The target was a tail assembly chaperone.

Target sequence: MSNFDLANFRKAKFQERVEDVPLSGLTASGFGGYEGEGEETKALPVVFQVRGLTAEELAKADQEADNSKLLLEVAERLAGTESERAKGLLDGLGLGDGTPKALAKKLSHVQMAVLKPSLKIQDVVRIADAYPMDFLELTVHIYNLTGQGKVAQVKRKPSGKSQTSKPA

Starting binder: SSEEDERELRRLLRELKRLFPRIENPYLKEFIDDPIRAIERFLRSSSSSSSSESPSARRARIRFFKRQARFLIRELRRQFQ

This is the structural model for those sequences.
């Protein structure tokens, strides 16, 4: 294959794909604040910005799930809950018969991939526990972006025919 | 009614399973396989042998699964356009 422009590829900068994810549960609870007055008051949307994960980050999340006693303890607490809501959450995340490690990994993925706001793992655990549909929405968008990769930023092509393009 | 809710969940599951093979993104596909299997297990357990789950708890789980399935279907259809 002689048409791969390696020189231009080496100069390219790669940007993360990002996505704004409105979260209806957090919004309905008022964590975005309110606007308007009187009976026209409405909740402002809570919107998180997410990105995809890299192969290195996926590997790190696996390692952190193995090594983090806090993360495993929290994941075990959530997985061991007997309430009907907790069972629904575990089933929805595919952890019905799953291990605390699998849940810990998904918590780590969300923590790493949310750019705005910057979350601590404890914040992610609270979201997963209290707002399971918001957590699901975050994970779907993150895994979708992870499969899409990054966007190359290349310079604007000059007018005219000659510059950098392929030889021959 | 509970029977109507279960029929709707089975319909949503069938639609999810119809869309699932079209997913080309392996990370999304691996993730979505989990809720499909969870709904299947739930529906299998409903027929006769379940014992400890209260009717109100079961209805809450059906509502959650319906919301989840509808959300996933919407997202997949958007991607396939």
């Amino acid at each position: 294959m002689s048409n791969f422009d390696l020189a231009n590829f080496r100069k390219a900068k790669f940007q993360e794909r990002v996505e704004d994810v409105p979260l209806s549960g957090l919004t309905a609870s008022g964590f975005g604040g309110y606007e308007g007055e009187g009976e026209e008051t409405k909740a402002l949307p809570v919107v998180f910005q997410v990105r995809g994960l890299t192969a290195e980050e996926l590997a790190k999340a696996d390692q952190e799930a193995d090594n983090s006693k806090l993360l495993l303890e929290v994941a075990e607490r959530l997985a061991g809950t007997e309430s009907e809501r907790a069972k629904g959450l575990l089933d929805g995340l595919g952890l019905g018969d799953g291990t605390p490690k699998a849940l810990a990994k998904k918590l780590s993925h969300v923590q790493m991939a949310v750019l705005k706001p910057s979350l601590k793992i404890q914040d992610v655990v609270r979201i997963a526990d209290a707002y399971p549909m918001d957590f699901l929405e975050l994970t779907v968008h993150i895994y979708n972006l992870t499969g899409q990769g990054k966007v190359a930023q290349v310079k604007r092509k000059p007018s005219g025919k000659s510059q950098t393009s392929k030889p021959a | 009614s509970s029977e109507e809710d279960e029929r709707e969940l089975r319909r949503l599951l069938r639609e999810l399973k119809r869309l699932f093979p079209r997913i080309e993104n392996p990370y999304l596909k691996e993730f979505i396989d989990d809720p499909i299997r969870a709904i299947e297990r739930f529906l299998r357990s409903s027929s006769s042998s379940s014992s400890s789950e209260s009717p109100s708890a079961r209805r809450a789980r059906i509502r959650f699964f319906k919301r989840q399935a509808r959300f996933l279907i919407r997202e997949l259809r958007r991607q396939f356009q």

All structures and binding effects described here were computational predictions, with no experimental measurements behind them.

## Step 1: Positions 27, 61 and 78

The binder received three mutations: Y to V at position 27, R to F at 61 and R to Y at 78. Y27 had rested against target L58, T146 and G147, R61 had formed a salt bridge with target D91, and R78 had grazed target H141.

The variant came out far behind in the prediction and could not be placed reliably on the target. Losing the ring or the salt bridge may have contributed, but the mutations could not be judged separately.

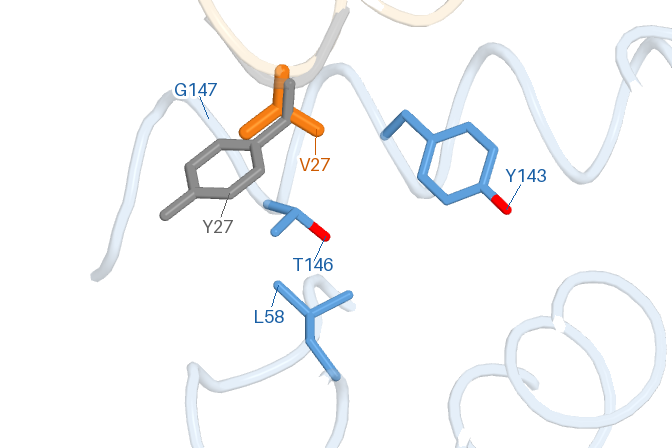
Y to V at position 27 near target L58, Y143, T146 and G147, with the old side chain gray, the new one orange and target residues blue. Dashes in these pictures mark polar contacts in a single prediction; the text goes by what most predictions agree on, which may be fewer bonds.

## Step 2: Position 35

P to R at position 35 replaced a helix 2 proline that only brushed target G92.

Predicted binding was essentially unchanged, and the starting binder remained the working design. R35 hydrogen-bonded to the backbone of target D91 and touched G94, but losses elsewhere, including binder D34's salt bridge to target K106, perhaps offset this.

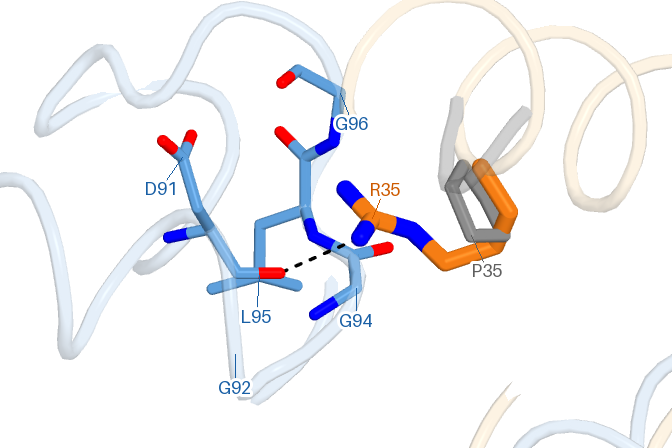
P to R at position 35, beside target D91, G92 and G94.

## Step 3: Position 31

The mutation was F to I at position 31, in helix 2, where the ring had contacted target K106, L136, T139, V140 and Y143.

It was computed to be favorable and entered the working design. I31 kept K106, T139 and Y143, while binder Y27 gained target Y143 and binder L28 gained target N144. The smaller side chain may have let its neighbors settle closer.

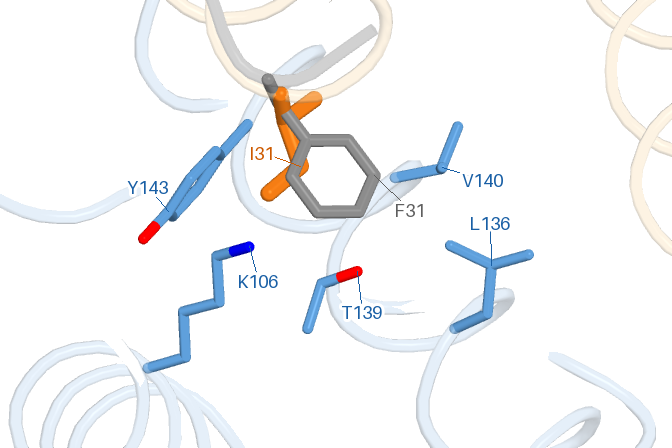
F to I at position 31, among target K106, L136, T139, V140 and Y143.

## Step 4: Position 65

F to L at position 65 altered a helix 3 residue in light contact with target D91 and G92.

The variant was predicted to bind more weakly and was dropped. L65 only skimmed G92, and binder N25 lost a hydrogen bond to target N144. These small shifts did not clearly explain the result.

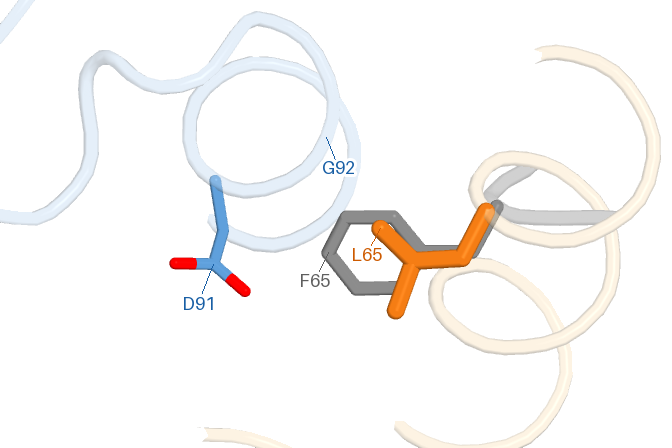
F to L at position 65, near target D91 and G92.

## Step 5: Positions 64, 71 and 79

Helix 3 took F to L at position 64, F to Y at 71 and Q to L at 79. F64 had lain against target P132 and M133, and F71 against M133, L136, E137 and V140. Q79 had hydrogen-bonded to target N144.

The set came out ahead in the prediction, and all three were carried forward. L64 kept its partners, Y71 kept all but L136, and L79 leaned on N144. A hydroxyl at 71 plausibly suited the polar edge of this hydrophobic patch, though no single mutation could be credited.

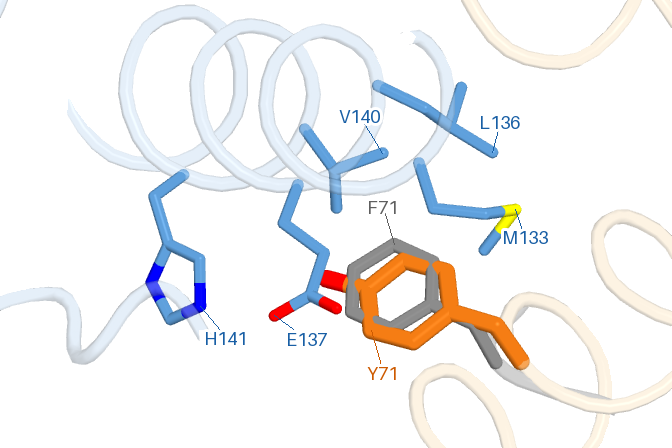
F to Y at position 71, facing target M133, L136, E137, V140 and H141.

## Step 6: Positions 34, 35 and 75

This step combined D to E at position 34, P to R at 35 and E to K at 75. D34 had touched target L95 and paired with K106, P35 had met target G94, and E75 had grazed target V140 and H141.

The prediction was about level, so none was kept. E34 preserved the salt bridge, R35 hydrogen-bonded to the target's G92 backbone, and K75 to its H141. Contacts lost by binder L28 and I31 may have cancelled these gains.

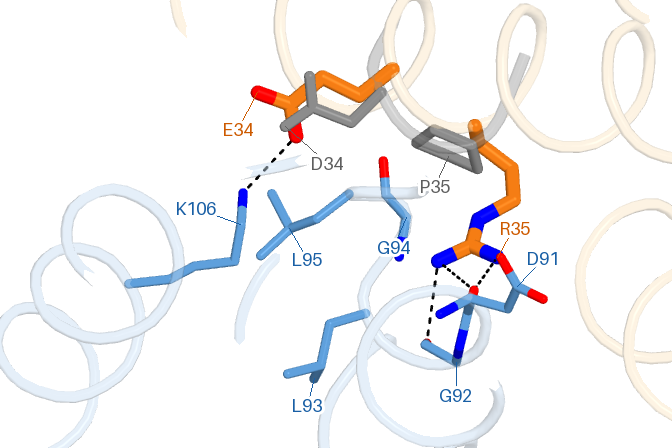
D to E at position 34 and P to R at 35, near target G92, G94, L95 and K106.

## Step 7: Positions 25, 61 and 79

The mutations were N to I at position 25, R to K at 61 and L to F at 79. N25, in a loop, had hydrogen-bonded to the backbone of target N144 and touched G147. R61 had paired with target D91 close to the like-charged K87, and L79 had contacted target N144.

Together they were computed to be highly unfavorable, with no trustworthy pose. Isoleucine's side chain cannot hydrogen-bond, which offered one possible cause.

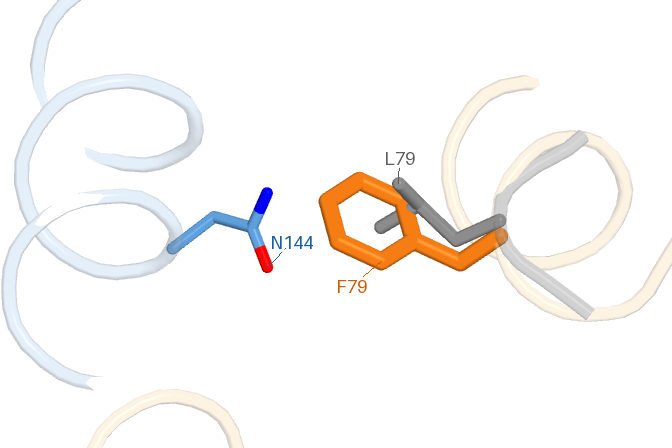
L to F at position 79 beside target N144, overlaid on the earlier pose.

## Step 8: Positions 25, 35 and 61

N to Q at position 25 accompanied P to Y at 35 and R to W at 61. The old residues had engaged target N144 and G147, G94, and D91, respectively.

Much weaker binding was predicted, and the placement was uncertain. Glutamine's extra length might have misplaced the amide, and tryptophan could not supply a salt bridge.

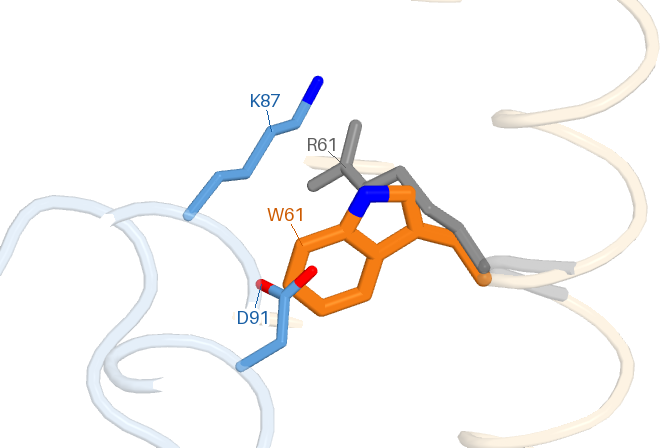
R to W at position 61 near target K87 and D91, overlaid on the earlier pose.

## Step 9: Positions 35, 64 and 78

Here the binder took P to A at position 35, L to F at 64 and R to I at 78. P35 had touched target G94, L64 had met P132 and M133, and R78 had brushed H141.

This variant came out behind in the prediction. F64 added target L89, but A35 and I78 made no lasting contact, and binder L28, I31 and Q68 lost partners. Those losses possibly outweighed the larger ring's reach.

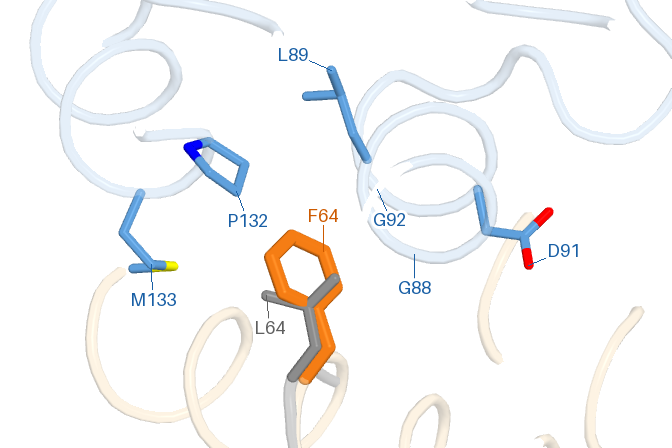
L to F at position 64, near target L89, P132 and M133.

## Step 10: Positions 35, 61 and 71

P to Q at position 35 came with R to K at 61 and Y to R at 71. P35 had contacted target G94, R61 had paired with D91, and Y71 had covered M133, E137 and V140.

The combination was predicted to bind far more weakly. Q35 and K61 had no stable partners, while R71 formed a salt bridge with target E137 but left M133 and V140. The new charge pair apparently could not repay the lost contacts.

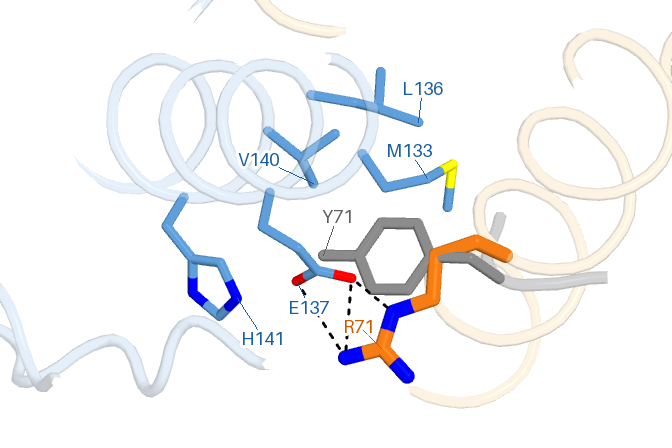
Y to R at position 71, facing target M133, E137 and V140.

## Step 11: Positions 31, 34, 35 and 53

The mutations were I to L at position 31, D to E at 34, P to R at 35 and E to L at 53. I31 had touched target K106 and Y143, D34 had met L95 and K106, and P35 had met G94. E53, in a loop, had lacked a consistent partner.

Tighter binding was predicted, and all four joined the working design. L31 lay against target T139, V140 and Y143, E34 retained the K106 salt bridge, R35 hydrogen-bonded to the backbone of G92 and L93, and L53 grazed E84. Since E34 and R35 had brought no net gain in step 6, a better hydrophobic fit at 31 was a plausible, unproven explanation.

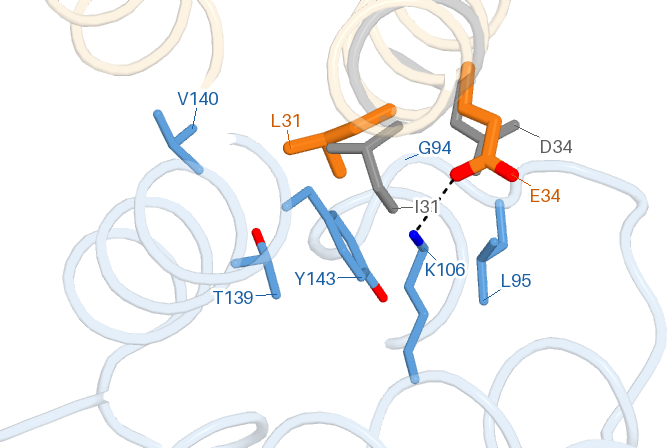
I to L at position 31 and D to E at 34, near target G94, K106, T139, V140 and Y143.

## Step 12: Positions 27, 28, 61 and 72

This step made Y to F at position 27, L to F at 28, R to Y at 61 and L to H at 72. Y27 had contacted target L58, Y143, T146 and G147. L28, R61 and L72 had engaged target V140, D91 and L136, respectively.

The variant fell far behind in the prediction, without a dependable pose. Crowding at 28, polarity at 72 and the missing salt bridge were all candidate causes.

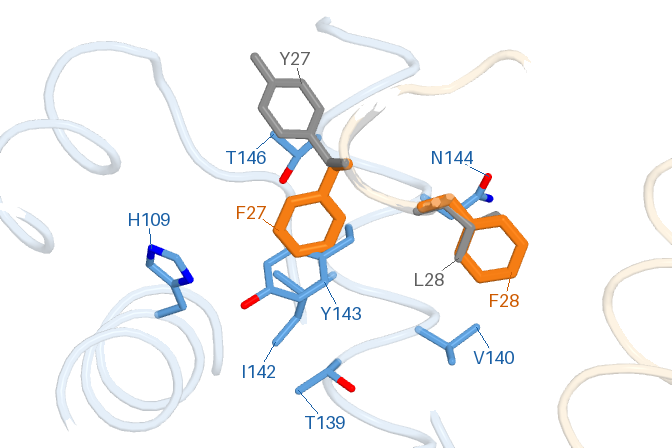
Y to F at position 27 and L to F at 28 near target V140, Y143 and T146, overlaid on the earlier pose.

## Step 13: Position 68

Q to E at position 68 changed a residue that had hydrogen-bonded to the backbone of target G92 and touched M133 and L136.

The computed effect was roughly neutral, and Q68 stayed. E68 kept the packing but lost the hydrogen bond, and binder R61 lost its salt bridge to target D91. Neither bond therefore seemed indispensable.

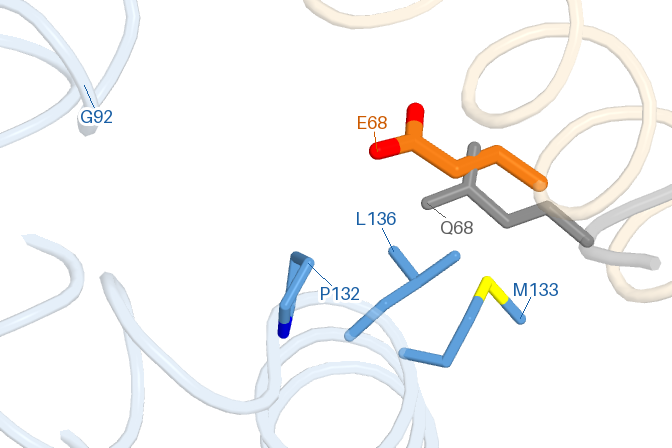
Q to E at position 68, near target G92, M133 and L136.

## Step 14: Position 34

E to Y at position 34 replaced the glutamate that had touched target G94 and paired with K106.

The mutation was computed to be unfavorable. Y34 only skimmed target G94, L95, A102 and K106, suggesting that a neutral ring suited this site less well than an acid.

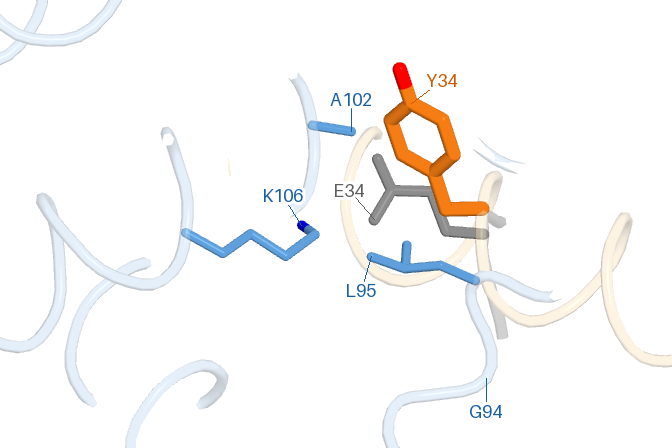
E to Y at position 34, near target G94, L95, A102 and K106.

## Step 15: Position 71

Y to R at position 71 was now made alone. The tyrosine had covered target M133, E137 and V140 and hydrogen-bonded to H141.

Predicted binding was far weaker, and no reliable pose emerged. As in step 10, a flexible, charged chain seemed a poor substitute for a ring on this largely hydrophobic patch.

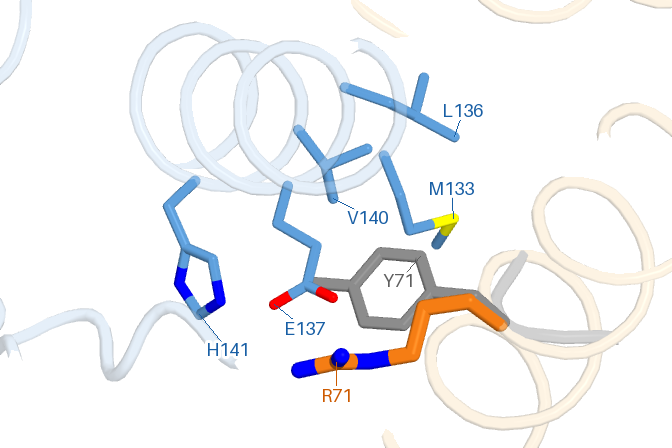
Y to R at position 71 near target M133, E137, V140 and H141, overlaid on the earlier pose.

## Step 16: Positions 25, 31, 72 and 79

The binder took N to L at position 25, L to F at 31, L to A at 72 and L to F at 79. N25 had hydrogen-bonded to the backbone of target Y143 and N144. L31 had touched target T139, V140 and Y143, L72 had met L136, and L79 had met N144.

The set was computed to be strongly unfavorable and could not be positioned with confidence. It removed the amide at 25 and reversed the size reduction favored in step 3, either of which might have mattered.

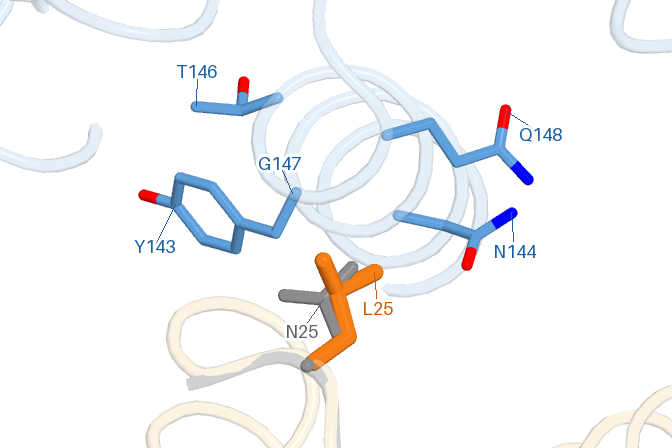
N to L at position 25 near target Y143, N144 and G147, overlaid on the earlier pose.

## Step 17: Positions 61, 71 and 72

R to I at position 61 was combined with Y to F at 71 and L to V at 72. R61 had paired with target D91, Y71 had covered M133, E137 and V140 while bonding to H141, and L72 had touched L136.

The prediction put this variant far behind, with its pose unresolved. Losing both the charge and the hydroxyl while shortening residue 72 may have been too much at once.

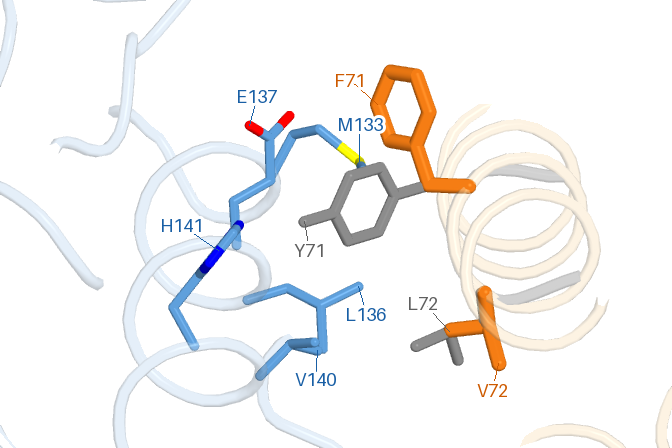
Y to F at position 71 and L to V at 72 near target L136, V140 and H141, overlaid on the earlier pose.

## What the predictions favored

The best design came from step 11 and retained L31, E34, R35, L53, L64, Y71 and L79. It was predicted to bind far more tightly than the starting binder, with a confidently modelled interface.

Final binder: SSEEDERELRRLLRELKRLFPRIENPYLKELIDERIRAIERFLRSSSSSSSSLSPSARRARIRLFKRQARYLIRELRRLFQ

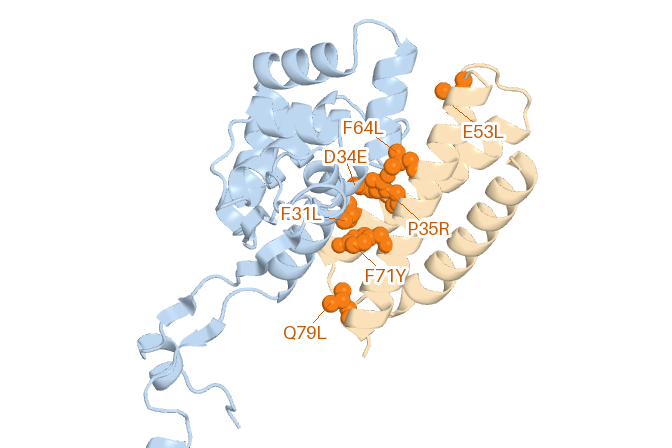
The final complex, with the target pale blue, the binder pale orange and side chains differing from the start as orange spheres.

The predictions favored hydrophobic cover along the target surface from P132 to Y143. The clearest preferences in the binder were an aliphatic side chain at 31 and a ring at 71, with tyrosine also reaching target H141. Leucines at 28, 64, 72 and 79 and Y27 completed this cover, though none was tested alone.

Around it, the predictions favored an acid at binder position 34 facing target K106, and phenylalanine at 65. Every variant that replaced binder N25 or R61 fared far worse, but always alongside other mutations, so keeping them was prudent rather than proven necessary. The substitutions to avoid on individual evidence were arginine at 71, tyrosine at 34, leucine at 65 and a return to phenylalanine at 31.